Editing an antibody Fv against a TPR-containing zinc protease

A tryptophan, with its broad aromatic ring, was the landmark of the site studied here. It lay among helices bearing leucines, tyrosines and aspartates, in a sequence from a zinc-dependent protease of Enterobacteriaceae that contains TPR repeats. All structures were modelled, and each effect was derived by comparing predicted interfaces rather than by experiment.

Target: MGSNNYDLARKTLQPLLSADPQNAWYLDLATDIDLGQKKTADAINRLKNAREIRTNPVLQLNLANAYLQGGQAAEAAQILNRYTFSYKDDSNGWDSAGAG

Starting Fv: VH: QVQLVQSGAEVKKPGASVKVSCKASGYAFTFYDISWVRQAPGQGIEWMGWINPNSGNTNYAQKVQGRVTMTTDRSTSTAYMDLRSLRSDDTAVYYCARQKPKPGGGPSLSGGMDVWGQGTTVTVSS VL: DVVMTQSPLSLPVTLGQPASISCRSSQSFGEKQIFTGLNWFQQRPGQSPRRLIYKLKLRDSGVPDRFSGSGSGTDFTLKISRVEAEDVGFYYCMQSFQEPHTFGGGTKVEIK

Predicted complex (target, then binder):
């Protein structure tokens, strides 16, 4: 992946996120940029400290994906199992830890 | 691997109904919306609507409003699109696609359709 | 509804040369350009569409870096820096900023 597109996206995002650090739209984009640049620890730290992390499923999904990229499959599974545990389907519906 | 597998081709008469299935695997089914689109022969792509498997919420395109019902079965990780009162101009390949829900309030902005089913050809002819 | 207009409708290209596809929206998405649900899809002959670019500029996993997206206001562009034989097919832009989500009419890329 060419890093220049992520750097340009971050440059545009940076003042917006600074002005409104809990904005879910900005946090979502920040996650995409961080993970695209393999800044996995930064993504995890930002998402864990988000005000809405306990109630916003998109931020939870983002955190699970960041854990997966960082090799923390158990932490990712804890998030994903909350939403797929009640299903009777085969386990592939929650296998984001292995599939990405 | 993330995969959406659709039911097989259908041939229908005008006035009938069709129900297309879309079985998801390889991801947490309730975290993503399922969108449905169609592509008539030699034509571009037309959006039909989406369903959120967690809430059951739907949004249908005006052109098919009143004729379409989208549902999910979370126990089988399967989405369904039921299109009624079929007409010859409903002949198309129907696709399901996964899309990320919006992260916050405001206008609905899903993250595009990142994974697509293989398509289901529906032919409506007399 | 947001109308998405693509040009050209047909784009014959020489292998190894750049290609550029335009997409214009009937509405501006204003200051939220970086959150524009502007997506690009590739549909190879006989296949389902595949997403290449989302959120205006971000490439999906596995998409070669010869593909890039850009744009502002109402004007958006998909570029292929060096066309390869496997790039033949139809390309669609799609806005997912507002419902109904709407696609451009498509651009056929073919080798001269």
């Amino acid at each position: 992946m060419g890093s220049n597109n992520y750097d340009l996206a971050r440059k545009t995002l940076q003042p917006l996120l600074s002005a409104d650090p809990q904005n879910a739209w900005y946090l979502d984009l920040a996650t995409d940029i961080d993970l695209g640049q393999k800044k996995t620890a930064d993504a995890i730290n930002r998402l864990k400290n988000a005000r809405e992390i306990r109630t916003n499923p998109v931020l939870q999904l983002n955190l699970a994906n960041a854990y997966l990229q960082g090799g923390q499959a158990a932490e990712a599974a804890q998030i994903l199992n909350r939403y797929t545990f009640s299903y009777k389907d085969d386990s592939n519906g929650w296998d984001s830890a292995g599939a990405g | 691997q993330v995969q959406l597998v659709q039911s097989g081709a259908e041939v229908k008469k005008p006035g009938a109904s069709v129900k297309v299935s879309c079985k998801a695997s390889g991801y947490a089914f309730t975290f993503y919306d399922i969108s449905w689109v169609r592509q008539a022969p030699g034509q571009g792509i037309e959006w039909m609507g989406w369903i959120n498997p967690n809430s059951g919420n739907t949004n249908y395109a005006q052109k098919v409003q009143g004729r379409v019902t989208m549902t999910t079965d979370r126990s089988t990780s399967t989405a369904y699109m039921d299109l009624r009162s079929l007409r010859s101009d409903d002949t198309a390949v129907y696709y399901c696609a996964r899309q990320k829900p919006k992260p916050g309030g405001g206008p609905s902005l899903s993250g595009g359709m990142d994974v697509w089913g293989q398509g289901t050809t529906v032919t409506v002819s007399s | 509804d947001v109308v998405m207009t693509q040009s050209p409708l047909s784009l014959p290209v020489t292998l190894g040369q750049p290609a550029s596809i335009s997409c214009r929206s009937s509405q501006s998405f204003g200051e939220k350009q970086i959150f524009t649900g502007l997506n690009w899809f590739q549909q190879r002959p006989g296949q389902s569409p595949r997403r290449l670019i989302y959120k205006l500029k971000l490439r999906d996993s596995g998409v070669p870096d010869r593909f890039s997206g850009s744009g502002s206001g109402t004007d958006f562009t998909l570029k292929i820096s060096r066309v390869e034989a496997e790039d033949v097919g139809f390309y669609y832009c799609m806005q997912s900023f507002q419902e109904p989500h709407t696609f451009g009419g498509g651009t056929k890329v073919e080798i001269k």

Numbering runs sequentially along each chain. Binder residues carry the prefix VH or VL, and unprefixed residues belong to the target. At the start, CDR-H3 lay against the tryptophan, W25, while VH K100 and VL K55 formed salt bridges with D28. Each mutant was made from the running best and compared with it.

Introducing VH P103Y and VH G105I greatly decreased the predicted affinity. The CDR-H3 proline had nestled among A24, W25, D28 and V58, with a backbone hydrogen bond to N56, and the glycine backbone had bonded to W25. The mutant could not be placed reliably. Bulkier residues may have distorted the loop, but their effects were not separated.

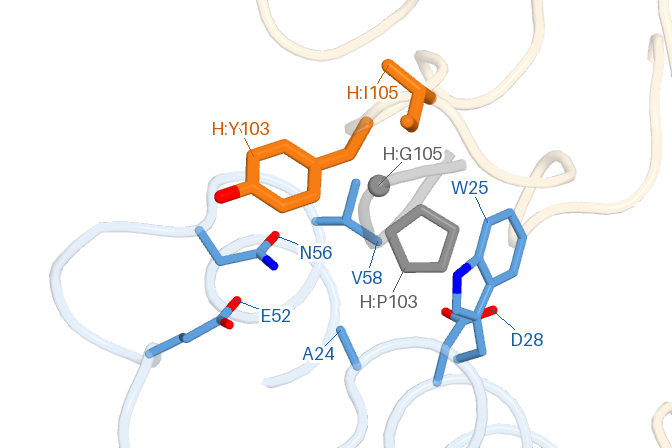
VH P103Y and VH G105I, laid onto the earlier pose near W25, D28 and N56, with old side chains gray, new ones orange and target residues blue. These views use one predicted model apiece and draw its polar contacts as dashes; the discussion ignores those that don't recur across predictions.

The predicted effect of VH F31Y with VL F35Y was a large reduction in binding. VH F31, in CDR-H1, had rested on L61 and L80, and VL F35, in CDR-L1, on W25, Y26 and L29. Each edit added a hydroxyl at a hydrophobic contact, but without a trustworthy pose neither could be singled out.

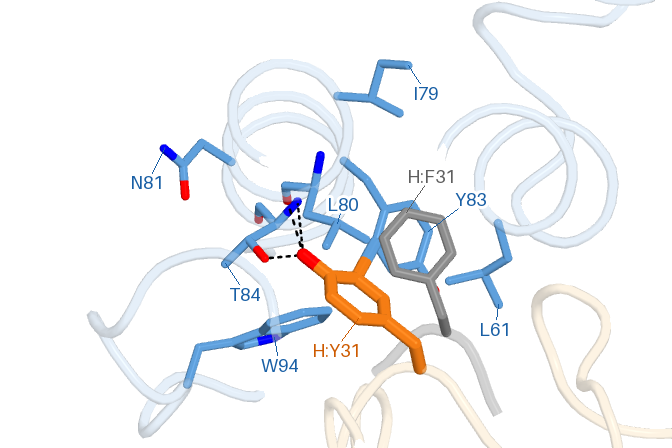
VH F31Y near L61, L80 and Y83.

Once VH P103F was made, the binder was expected to grip the target far more loosely. No dependable pose emerged, this time from a single edit. Proline's compact ring and restrained backbone probably suited the niche between W25 and V58 in a way that hydrophobic bulk could not.

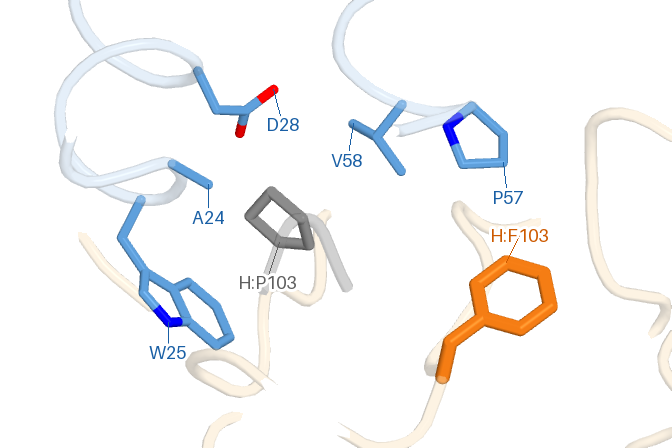
VH P103F, laid onto the earlier pose near W25, D28 and V58.

VH G105F and VH L109Y, both in CDR-H3, rendered the binder more potent in the prediction, and the pair was carried forward. VH F105 kept the backbone bond to W25, whereas VH Y109 only grazed the ring that the leucine had lain against. The pose shifted, bringing VH A28 onto L80 and letting VH S110 hydrogen-bond to D28. The gain may have come from this reseating, and neither edit could be credited alone.

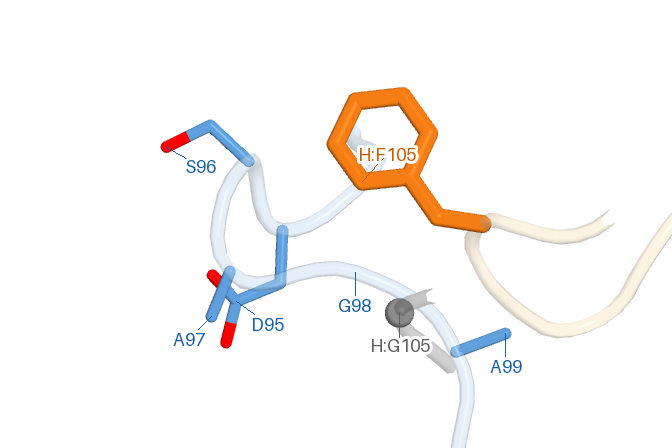
VH G105F with target residues D95 to A99.

Next to the running best, the mutant with VH Y32V and VL F35L was predicted to bind far worse. VH Y32, in CDR-H1, had covered L61, and VL F35 now met T12 and L29. Both rings gave way to smaller side chains, which perhaps left too little packing, although the pose was too uncertain to show this.

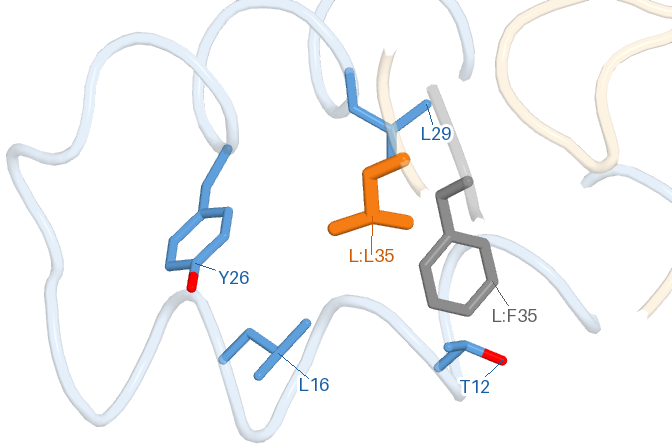
VL F35L near T12, Y26 and L29.

When VL K32Y and VL K57S were introduced, the model showed tighter binding, and this mutant became the running best. In CDR-L1, a lysine that had scarcely reached Y26 became a tyrosine lying against L16, W25, Y26 and L29 and hydrogen-bonding to the W25 backbone. In CDR-L2, a lysine skimming N5, L8 and T12 became a serine whose backbone bonded to N5. As the pose moved, VH P101 gained V58 and VL F35 gained A9, while VL T36 left W25 and VL R59 lost a bond to Y6. Either uncharged replacement might have suited this largely nonpolar surface.

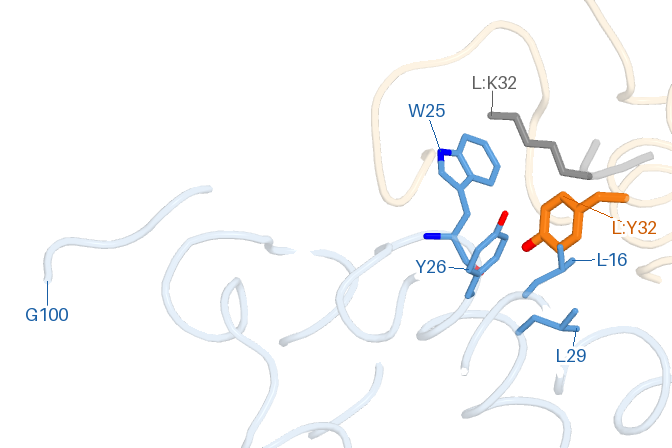
VL K32Y near L16, W25, Y26 and L29.

Introducing VH P103R and VH S108T sharply decreased the computed affinity. The arginine found a salt bridge with E52 and touched N56, but gave up the proline's niche and backbone bond. The threonine only brushed W25, where the serine had fitted closely, and in the shifted pose VH K102 and VH F105 also lost W25. The new charge pair apparently could not repay the loosening of CDR-H3.

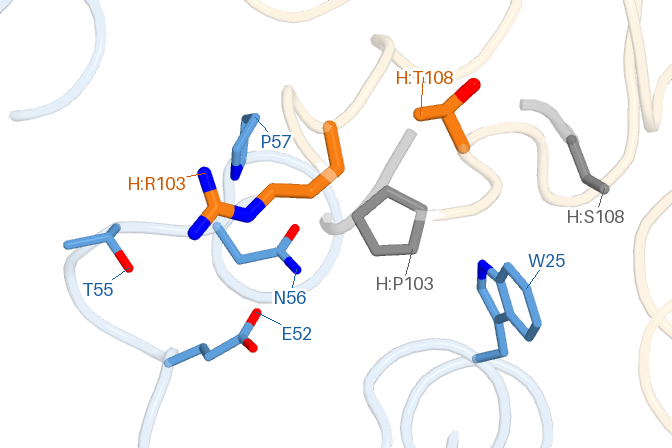
VH P103R and VH S108T near W25, E52 and N56, with the old binder laid onto the new pose.

The modelled effect of VL T36K, in CDR-L1, was a reduction in binding. The threonine had made no steady contact, and the lysine reached L29. However, the binder moved, and VL Y32 lost L16, Y26 and its bond to W25. Fresh contacts from VL I34, VL F35 and VL K55 seemed insufficient compensation.

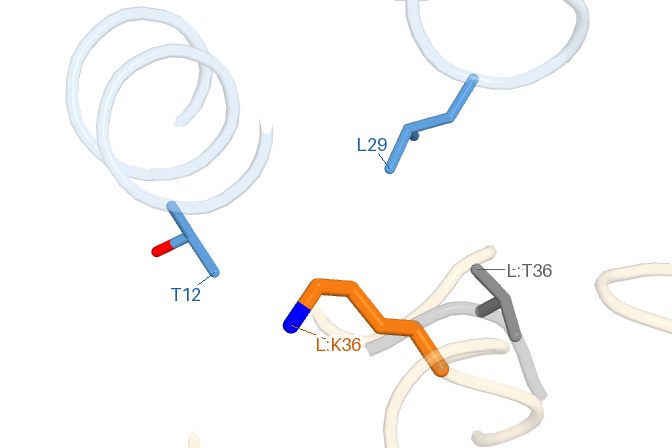
VL T36K near T12 and L29.

With VH K100Y in place, the expected grip was much looser. This CDR-H3 lysine had paired its charge with D28, bonded to N62 and laid its aliphatic stem along L61. Tyrosine hydrogen-bonded to D28 and N62 and touched V58, but lost the salt bridge and L61, and the pose changed. Neutral hydrogen bonds appeared to be a poor substitute.

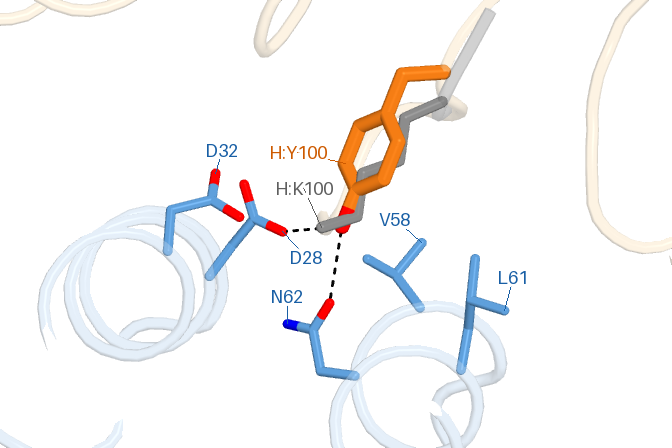
VH K100Y near D28, L61 and N62.

VL F35L alone left the predicted potency about the same. Leucine retained T12 and L29 but let go of L8 and A9, and VL Y32 slipped off L29. A ring was thus dispensable here. This cast suspicion on VH Y32V in the earlier pairing, although the background had since changed.

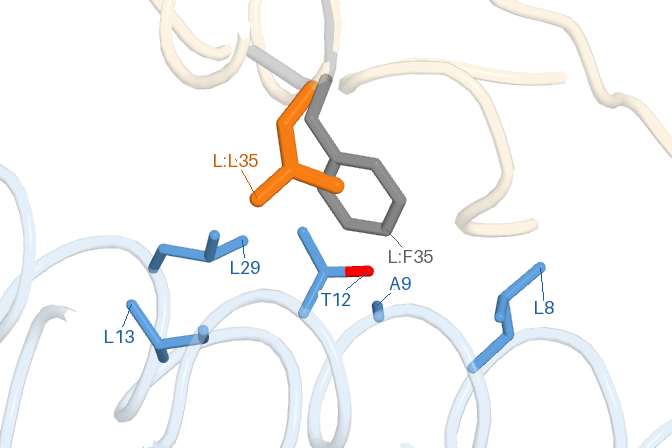
VL F35L near L8, A9, T12 and L29.

Compared with the running best, the VH K100R mutant bound worse in the model. Arginine bridged both D28 and D32 but abandoned L61 and N62, and a new bond from VH S77 to D95 did not rescue it. Since tyrosine had also fallen short, the position seemed to need lysine's slender shape as well as its charge.

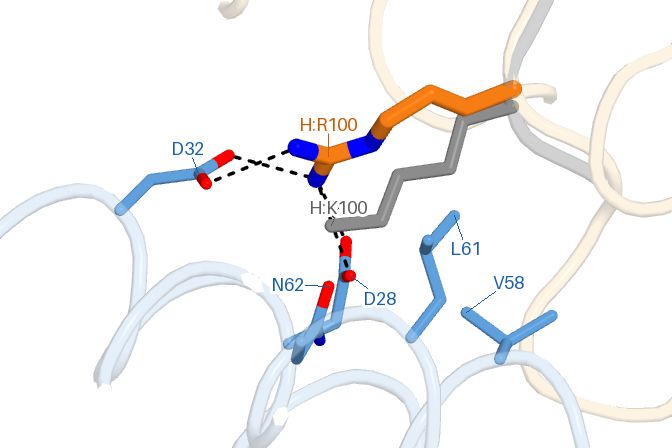
VH K100R near D28, D32, L61 and N62.

When VH P103K and VH Y109F were introduced, predicted binding became far looser. The phenylalanine settled against W25 and D28, more closely than the tyrosine had, but the lysine kept only a contact with N56. Although the altered pose added contacts with N65 and L16, VH P101 lost V58, and VH K102 and VH F105 lost W25. The resemblance to the VH P103R mutant pointed to the missing proline.

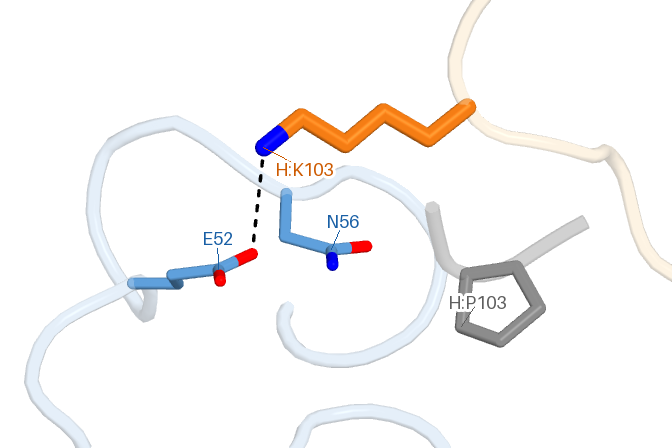
VH P103K near E52 and N56, with the old binder laid onto the new pose.

Introducing the reversion VL Y32K left the computed affinity essentially unchanged. The lysine held none of the tyrosine's contacts with L16, W25, Y26 and L29. The pose adjusted, with VH T30 bonding to the Y83 backbone and VL F35 leaving A9. VL K57S may therefore have supplied much of the earlier gain, and extensive contacts did not prove a residue necessary. The tyrosine stayed in the running best.

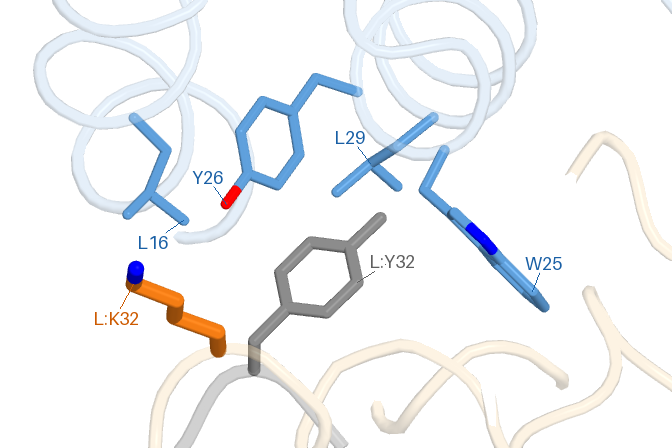
VL Y32K near L16, W25, Y26 and L29.

The predicted effect of VL F35Y alone was an improvement, and the edit was kept. Tyrosine preserved the packing with A9, T12 and L29, lost L8 and showed no new hydrogen bond, so the contacts did not explain the gain. Its earlier failure alongside VH F31Y may have reflected that partner or the different background.

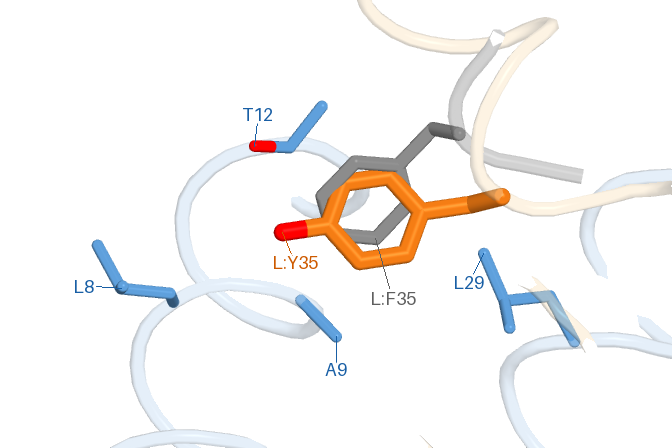
VL F35Y near A9, T12 and L29.

Once VL T36K was made in this new background, the binder was expected to grip more loosely. The threonine had by now returned to W25, and the lysine traded that contact for L29. The pose shifted, and VL Y32 lost both its packing and its bond with W25. In both backgrounds, the long charged side chain seemed to unsettle CDR-L1.

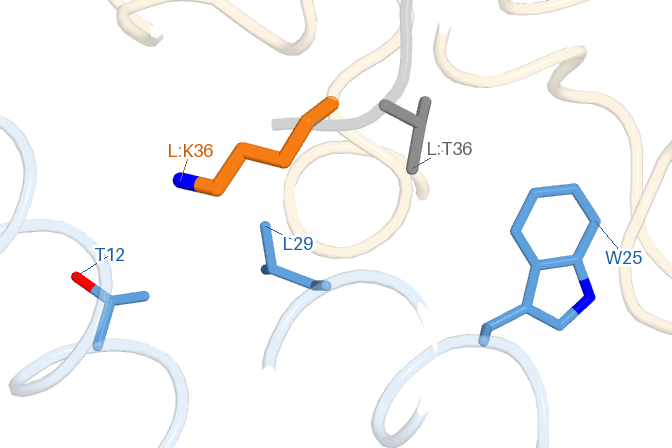
VL T36K near T12, W25 and L29.

VH N54G, in CDR-H2, made the modelled binder neither more nor less potent. The asparagine had only skimmed Y87, and glycine made no lasting contact, so there was probably little to lose.

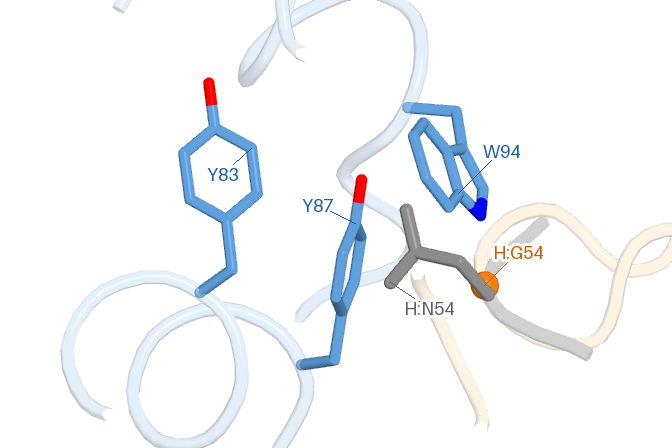
VH N54G near Y83, Y87 and W94.

Next to the running best, the mutant combining VH N54G with VL R59L was predicted to bind about equally well. The glycine lay at the fringe of Y87, and in CDR-L2 the leucine brushed N5 and Y6 much as the arginine had brushed G2 and Y6. VH T30 gained Y87 and VL S57 bonded to the N5 backbone, without evident benefit. Neither edit was retained.

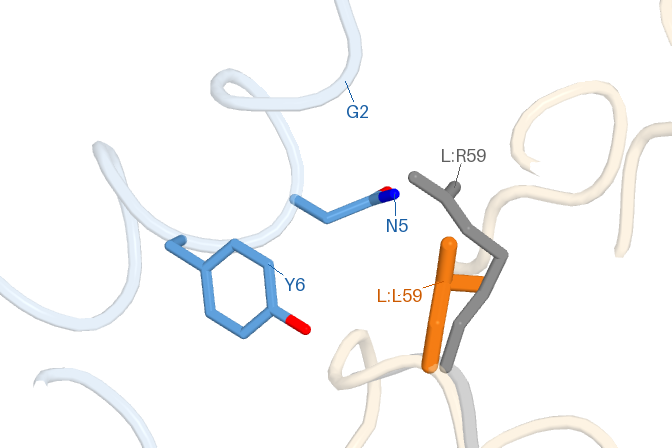
VL R59L near G2, N5 and Y6.

The best design overall carried VH G105F, VH L109Y, VL K32Y, VL F35Y and VL K57S. It was predicted to bind far better than the starting Fv, with a confidently modelled interface.

Final Fv: VH: QVQLVQSGAEVKKPGASVKVSCKASGYAFTFYDISWVRQAPGQGIEWMGWINPNSGNTNYAQKVQGRVTMTTDRSTSTAYMDLRSLRSDDTAVYYCARQKPKPGFGPSYSGGMDVWGQGTTVTVSS VL: DVVMTQSPLSLPVTLGQPASISCRSSQSFGEYQIYTGLNWFQQRPGQSPRRLIYKLSLRDSGVPDRFSGSGSGTDFTLKISRVEAEDVGFYYCMQSFQEPHTFGGGTKVEIK

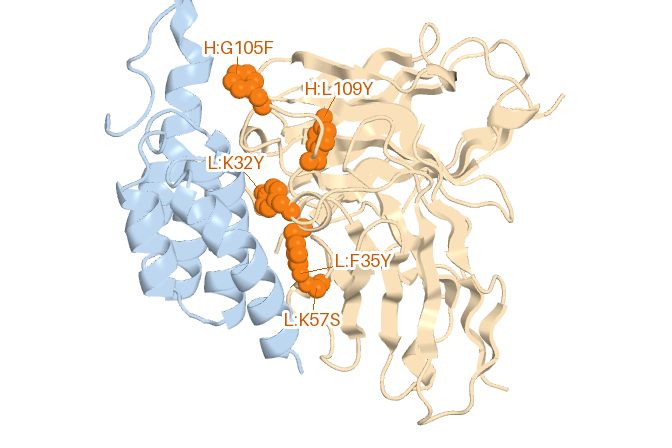
The final complex, with the target pale blue, the binder pale orange and side chains differing from the start as orange spheres.

For this target, the predictions favored a CDR-H3 seated against W25, with proline at VH 103 and lysine at VH 100 joining D28, L61 and N62. VL K55 supplied further positive charge to D28 and D32. Aromatic residues at VH 31 and VH 32 covered the patch around L61 and L80, though neither was tested alone. The surface around T12 and L29 preferred tyrosine at VL 35 and tolerated phenylalanine or leucine. VH F105 with VH Y109, and VL Y32 with VL S57, were favored as pairs, while VH 54 and VL 59 appeared permissive. The models argued against bulky or charged replacements for VH P103, tyrosine or arginine at VH 100, and lysine at VL 36.